# Side-chain recognition in a minibinder for a Brevibacillus epimerase/dehydratase

The target is an NAD-dependent epimerase/dehydratase family protein from Brevibacillus.

Target sequence: MGQQSLPGTILRLPMVYGPHDYQHRVYPYLQQMRDGRPFILLDEGFASWRWARSYVEDIAHAIYLVATDDRAKNQIYHVAKEQCLSMREWIERIGSVYGWDGKVMTAPSAELPTEWVPQIESKQHIQLDSAKIRRELGYTEQATAEESMRRTIVWELEHPP

Starting minibinder: MRLVREERLVNSSGRPIIRQIFSDGQVYALFQDKNGEPRARLLSYKDKRGRRVVLWNLDDDLR

The predicted pose of the binder on its target:
């Protein structure tokens, strides 16, 4: 049986992190940690805001499953880790894996420069439900959260912006 | 963006404050709020044109 058409199949992706993120979305926090800063200050709405994420190689695995399984034809799948971390939790994960002993602290938006307050609706979290791809195609993450972050940190330190 | 200087101060209302100055020009006040919880307040910073923007002074009410 030949494989498998991607036409008619849609993968809806979350924030994708990992090696070759040329937007360097992890590096700004990592840079502060490497500089030995005792804390990172966040807008409190942003700190509590949740954003669905996947590691880049797990996304590649999801694409492989869709490309090679006839059950994927003409389907729409969402991909994301099951845990949807807040920005505070995300930055704490970066710090934990890097070995940073500082703290994430928060402040009300009114105490910060306007340009430091992200243009997000902090009550409108970005979550994705990946149950369908897991149930129908057997999708599971191929790397642990810790290992995927470690690989990301190594890449960011080797390829700074 | 490293910590360059740290100063232990008492403001005009008697509140103990640690002022931290960073190499990119950010200046913070660290203090305990009325509940004893640690807080950080950005006092001033340098904008992208190198101008110092002051948001708070040490004698402002730090909650």
């Amino acid at each position: 049986m030949g494989q498998q058409s991607l036409p008619g199949t849609i993968l809806r992706l979350p924030m994708v992190y990992g090696p070759h993120d040329y937007q360097h979305r992890v590096y700004p926090y990592l840079q502060q940690m490497r500089d030995g800063r005792p804390f990172i200050l966040l807008d409190e709405g942003f700190a509590s805001w949740r954003w669905a994420r996947s590691y880049v190689e797990d996304i590649a695995h999801a694409i492989y499953l869709v490309a090679t399984d006839d059950r994927a034809k003409n389907q729409i799948y969402h991909v994301a880790k099951e845990q949807c971390l807040s920005m505070r939790e995300w930055i704490e994960r970066i710090g934990s894996v890097y070995g940073w002993d500082g703290k994430v602290m928060t402040a009300p938006s009114a105490e910060l420069p306007t340009e430091w307050v992200p243009q997000i609706e902090s009550k409108q979290h970005i979550q994705l439900d990946s149950a369908k791809i897991r149930r129908e195609l057997g999708y599971t993450e191929q790397a642990t959260a810790e290992e995927s972050m470690r690989r990301t940190i190594v890449w960011e330190l080797e390829h700074p912006p | 963006m490293r910590l360059v200087r740290e100063e232990r101060l008492v403001n005009s209302s008697g509140r103990p404050i640690i002022r931290q100055i960073f190499s990119d020009g950010q200046v913070y006040a660290l203090f305990q709020d009325k509940n004893g919880e640690p807080r950080a307040r950005l006092l001033s910073y340098k904008d992208k044109r190198g101008r110092r923007v002051v948001l708070w002074n040490l004698d402002d009410d730090l909650r």

Every binding outcome here comes from a predicted interface, so structures and outcomes alike are computed, not measured.

## 1. F22L/D24N

Against the starting design, the first baseline, F22L/D24N is predicted to leave a poorer binder. F22, in the binder's second strand, rests against target R37 and P38, whereas leucine only grazes R37. In the following loop, asparagine loses the faint contact D24 has with R37. Binder M1 and R2 also lose their contacts, and neither mutation can be blamed alone.

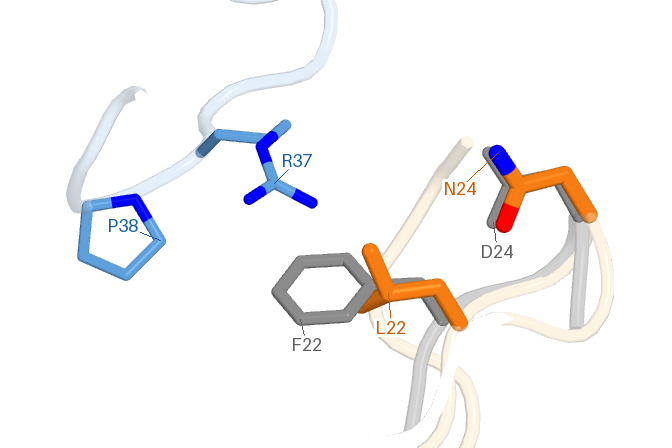
F22L/D24N near target R37 and P38, with old side chains gray, new ones orange and target residues blue. Throughout, dashed lines are the polar contacts of just the one model drawn; some don't hold up in repeat predictions, and the text doesn't count them.

## 2. P38E/R39V

P38E/R39V strengthens predicted binding and becomes the baseline. In the binder's fourth strand, a proline that merely brushes target M105 gives way to a glutamate that forms a salt bridge with target K103. Valine gives up the bridge from binder R39 to target E111. The new charge pair may help, as may two residues better suited to a strand than the originals.

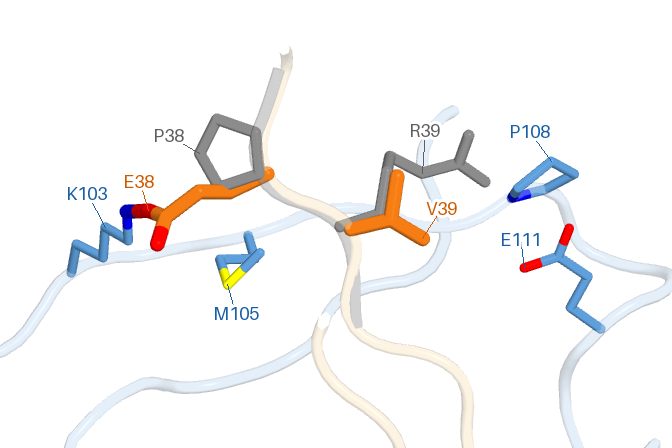
P38E/R39V with target K103, M105, P108 and E111.

## 3. L62N

The binder with L62N should bind about as avidly as the baseline, which stays. This C-terminal leucine has no lasting target contact, and asparagine only skims target E111.

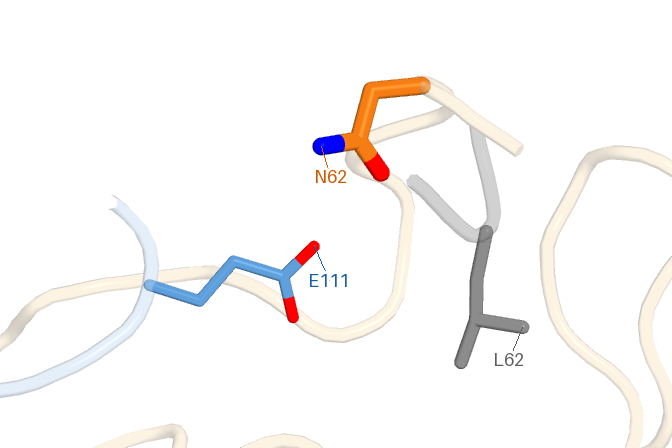
L62N near target E111, with the old binder laid onto the new pose.

## 4. R2I/L30W

R2I/L30W is predicted to leave a much poorer binder and is dropped. In the baseline, N-terminal R2 lies against target D35, and L30, in the third strand, against target F39. The mutant cannot be placed reliably on the target, so lost charge and excess bulk remain only possible causes.

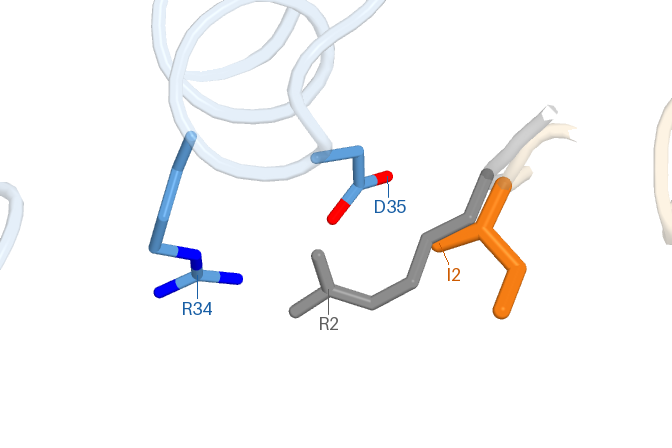
R2I with target R34 and D35.

## 5. A40L

A40L weakens modelled binding and is not kept. A40, in the fourth strand, sits against target F39 and M105; leucine retains both and also reaches target L41. The added contact does not explain the loss, though the larger side chain may fit awkwardly among these neighbours.

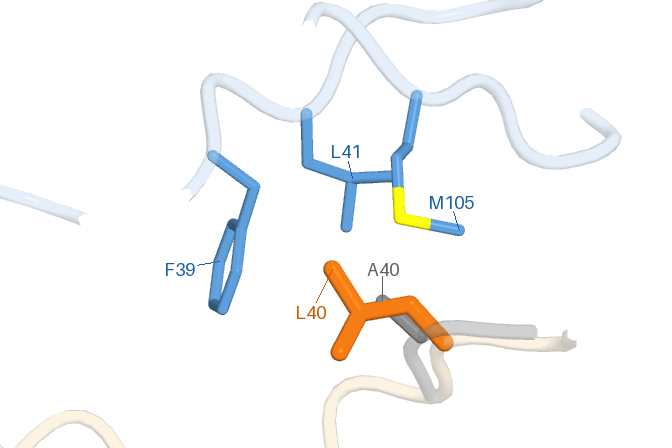
A40L with target F39, L41 and M105.

## 6. Q26E/W56F

The binder with Q26E/W56F should bind more avidly than the baseline, and replaces it. In the third strand, glutamate turns a hydrogen bond with target R37 into a salt bridge while still lying against target W116. In the C-terminal loop, F56 settles against target E111, where tryptophan had no stable contact, and binder R41 stops packing there. Either mutation could supply the gain.

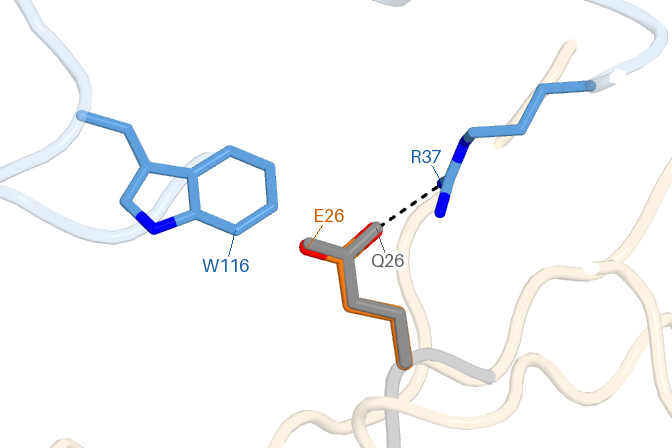
Q26E with target R37 and W116.

## 7. F22I

Against the baseline, F22I is predicted to leave a poorer binder, so phenylalanine stays. Isoleucine keeps the contact with target P38 but loses R37, as does the backbone of binder M1. A flat aromatic ring probably covers the arginine and proline together better than a branched chain can.

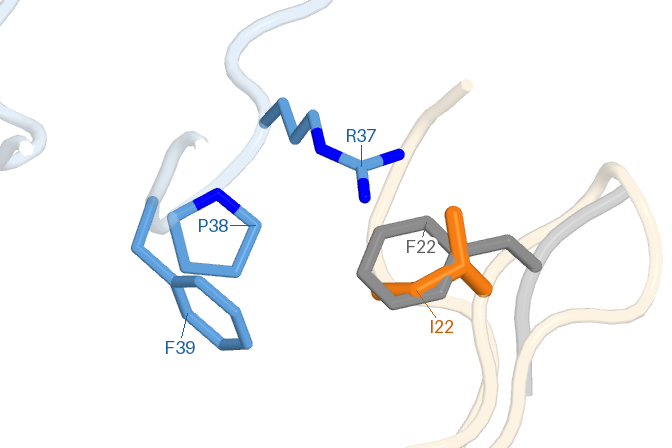
F22I with target R37, P38 and F39.

## 8. M1I/F22E

M1I/F22E greatly weakens predicted binding and is discarded. The backbone of binder M1 hydrogen-bonds to target D35 and R37, whereas I1 only leans on R37. E22 finds no steady partner, despite a charge opposite to the arginine's. Binder D24 also approaches the like-charged target D35, and binder R63 loses a salt bridge to target E111. New hydrogen bonds from binder S23 and Y28 to R37 evidently do not compensate.

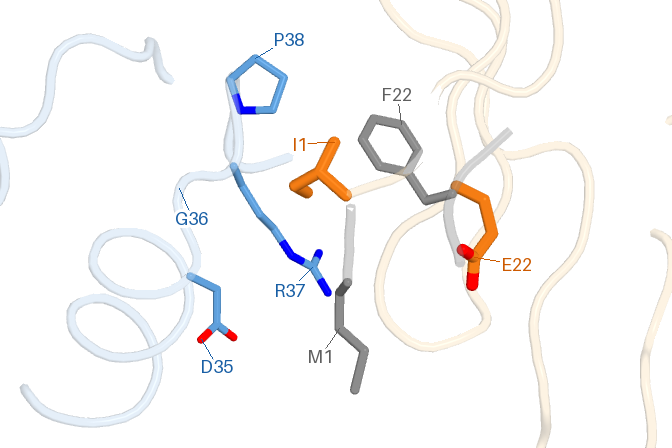
M1I/F22E with target D35, G36, R37 and P38, the old binder laid onto the new pose.

## 9. L30N/L55I

The binder with L30N/L55I should bind less avidly than the baseline, which stands. Polar N30 only brushes target F39 and M105, while I55, in the C-terminal loop, preserves leucine's contact with target P113. Lost hydrophobic cover of F39 is the likelier cause, though the pair is not separated.

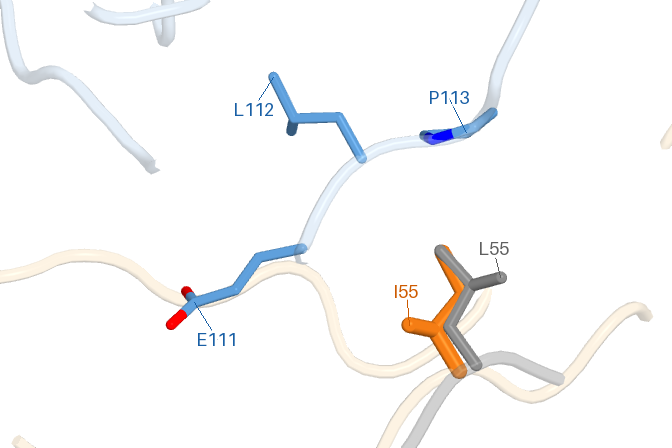
L55I with target E111, L112 and P113.

## 10. L55K

L55K is predicted to leave binding essentially unchanged and is not adopted. Lysine leaves target P113 to lie along L112 and hydrogen-bond to the backbone of target A110 and L112. Meanwhile, binder E38 loses contact with target M105, and binder Y45 its hydrogen bond to target E115. Gains and losses appear to cancel.

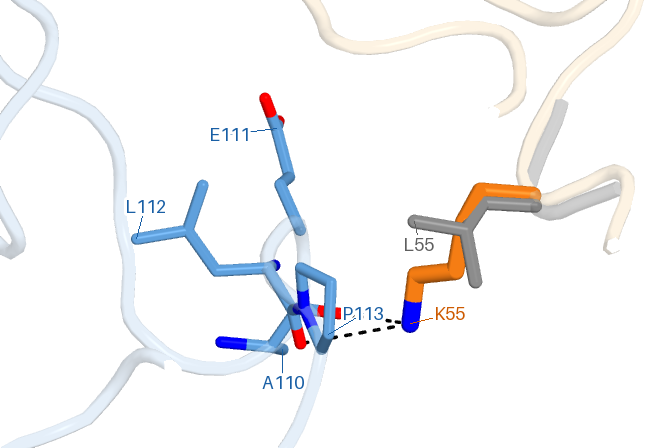
L55K with target A110, E111, L112 and P113.

## 11. E26W

E26W sharply weakens computed binding, and glutamate is retained. The mutant has no dependable bound model. Tryptophan cannot form the salt bridge to target R37 and is plausibly too large for the space beside target W116.

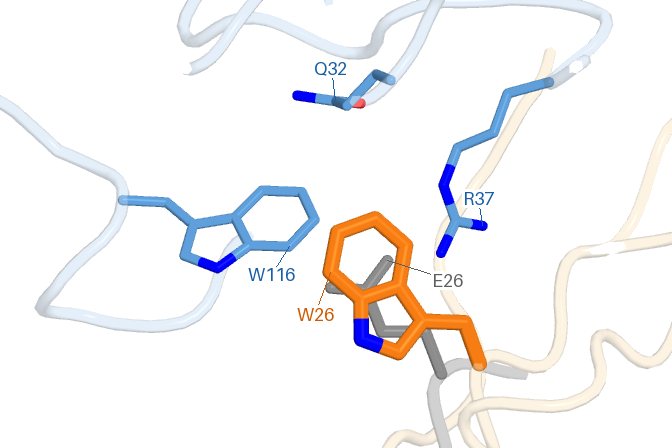
E26W with target Q32, R37 and W116.

## 12. M1A/R63V

The binder with M1A/R63V should bind about as avidly as the baseline, which remains. A1 keeps the backbone hydrogen bond to target D35 but not to R37, and R37 trades a salt bridge with binder D24 for a hydrogen bond with binder Y28. At the other terminus, valine abandons the contacts of R63 with target P108 and E111. These may be dispensable, or the alanine may offset their loss.

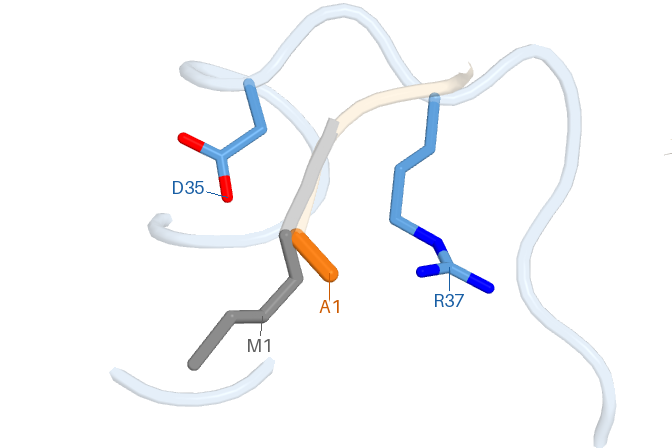
M1A with target D35 and R37.

## 13. A40S/Y45I

Against the baseline, A40S/Y45I is predicted to leave a far poorer binder and is set aside. Serine puts a hydroxyl where alanine meets the nonpolar target F39 and M105. Further along the fourth strand, isoleucine removes a ring that rests on target P113 and a hydroxyl that bonds to target E115. Either could matter, but the mutant's placement is too uncertain to tell.

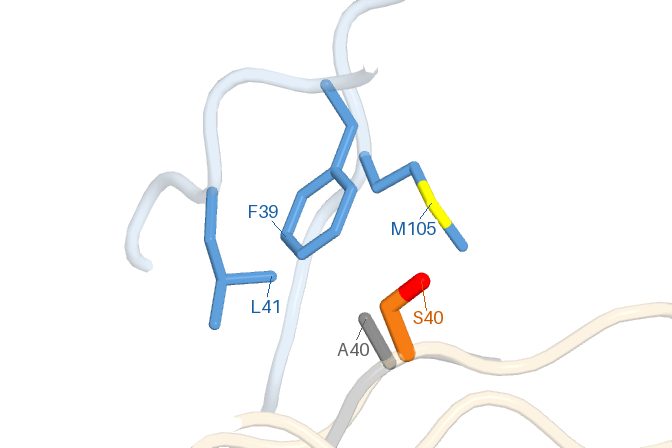
A40S with target F39, L41 and M105, the mutant laid onto the earlier design's pose.

## 14. D24T/Y45F

D24T/Y45F weakens predicted binding and is not carried forward. Threonine scarcely reaches target R37, with which D24 forms a salt bridge. F45 still rests on target P113 but lacks the hydroxyl for E115. Each mutation removes a polar interaction, and new packing by binder M1 apparently does not make up for them.

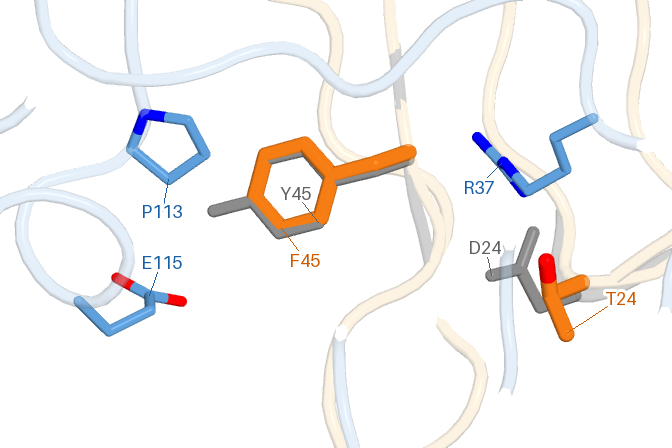
D24T/Y45F with target R37, P113 and E115.

## 15. M1G

The binder with M1G should bind more avidly than the baseline, and takes its place. Glycine keeps both backbone hydrogen bonds, to target D35 and R37, perhaps making them more easily without a side chain. Binder Y28 gains a hydrogen bond to R37, but that bond also appears in poorer mutants and cannot explain the gain by itself.

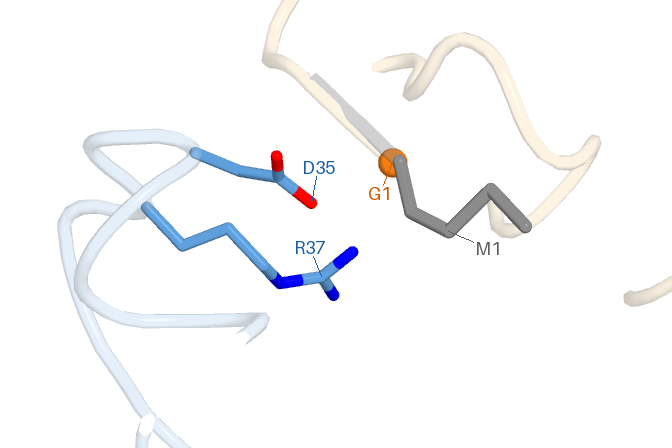
M1G with target D35 and R37.

## 16. Q20H/A40L

Q20H/A40L is predicted to leave the binder about as good as the baseline, which is kept. In the second strand, histidine lies against target F39, which glutamine only grazes, and L40 again reaches target L41. Binder F22 gains contact with F39, binder L30 shifts from F39 to target M105, and binder R63 packs less. This rearrangement may accommodate the leucine that was unfavorable alone, although the baseline has also changed since then.

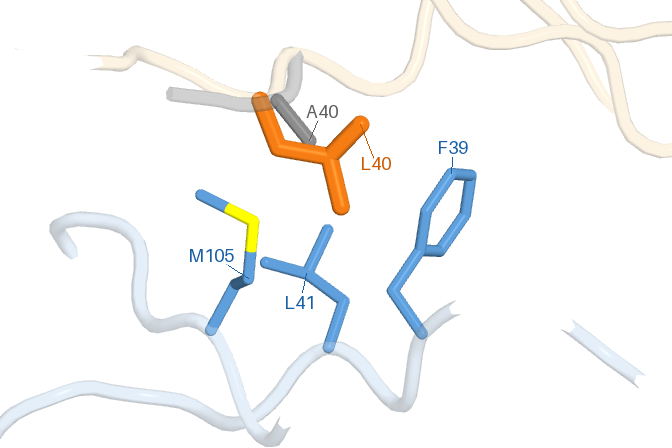
A40L with target F39, L41 and M105.

## 17. G1M/E38P

G1M/E38P weakens modelled binding, and the baseline holds. Both mutations restore starting residues. Methionine makes the same backbone hydrogen bonds as glycine, while proline loses the salt bridge to target K103 and most of the contact with M105. The loss agrees with the earlier preference for glycine, so the glutamate's own share remains unknown.

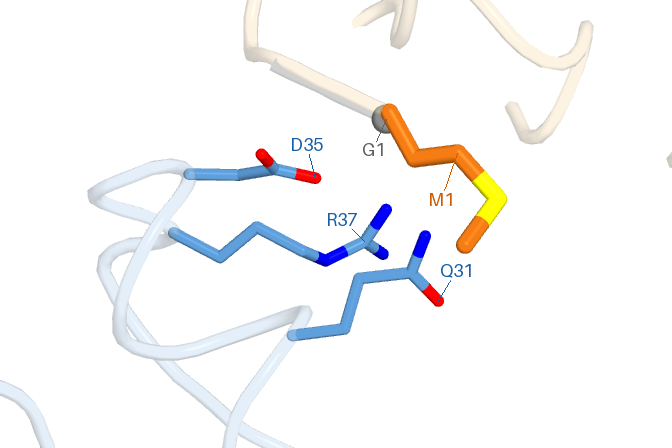
G1M with target Q31, D35 and R37.

## What the target wants from a binder

The best design carries M1G/Q26E/P38E/R39V/W56F. It has a confidently modelled interface and is predicted to bind far better than the start.

Final sequence: GRLVREERLVNSSGRPIIRQIFSDGEVYALFQDKNGEEVARLLSYKDKRGRRVVLFNLDDDLR

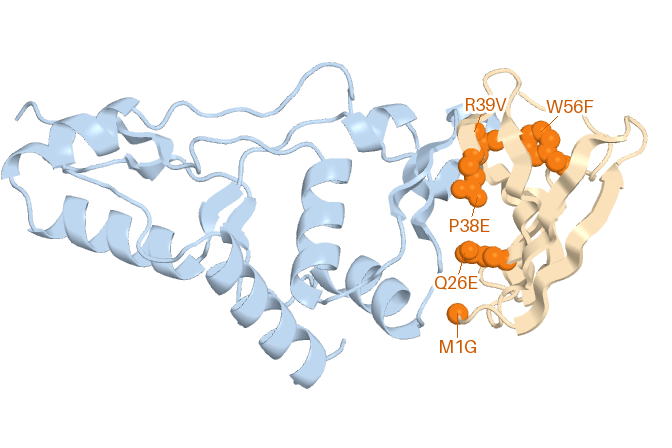
The final complex, with the target pale blue, the binder pale orange and side chains that differ from the start as orange spheres.

The predictions favor a binder that surrounds target R37, with acidic side chains at binder positions 24 and 26, an aromatic ring at 22 and a tyrosine hydroxyl at 28. Glycine is preferred at position 1, whose backbone bonds to target D35 and R37.

The target's hydrophobic strand surface of F39, L41 and M105 is met by binder Y28, L30 and a small, nonpolar A40. At its edge, binder E38, introduced together with V39, pairs with target K103. Binder L42, Y45 and L55 cover target P113, with L42 also reaching W116 and Y45 bonding to E115. Binder R41, F56 and R63 gather around target E111.

The predictions tolerate some change at binder positions 55, 62 and 63. They disfavor tryptophan at 26, isoleucine at 22 and, on its own, leucine at 40. Paired mutants also caution against other replacements of F22, polar or bulky residues at 30, and removing the D24 charge or the Y45 hydroxyl. Throughout, the fit and chemistry of a contact appear to matter more than simply adding another.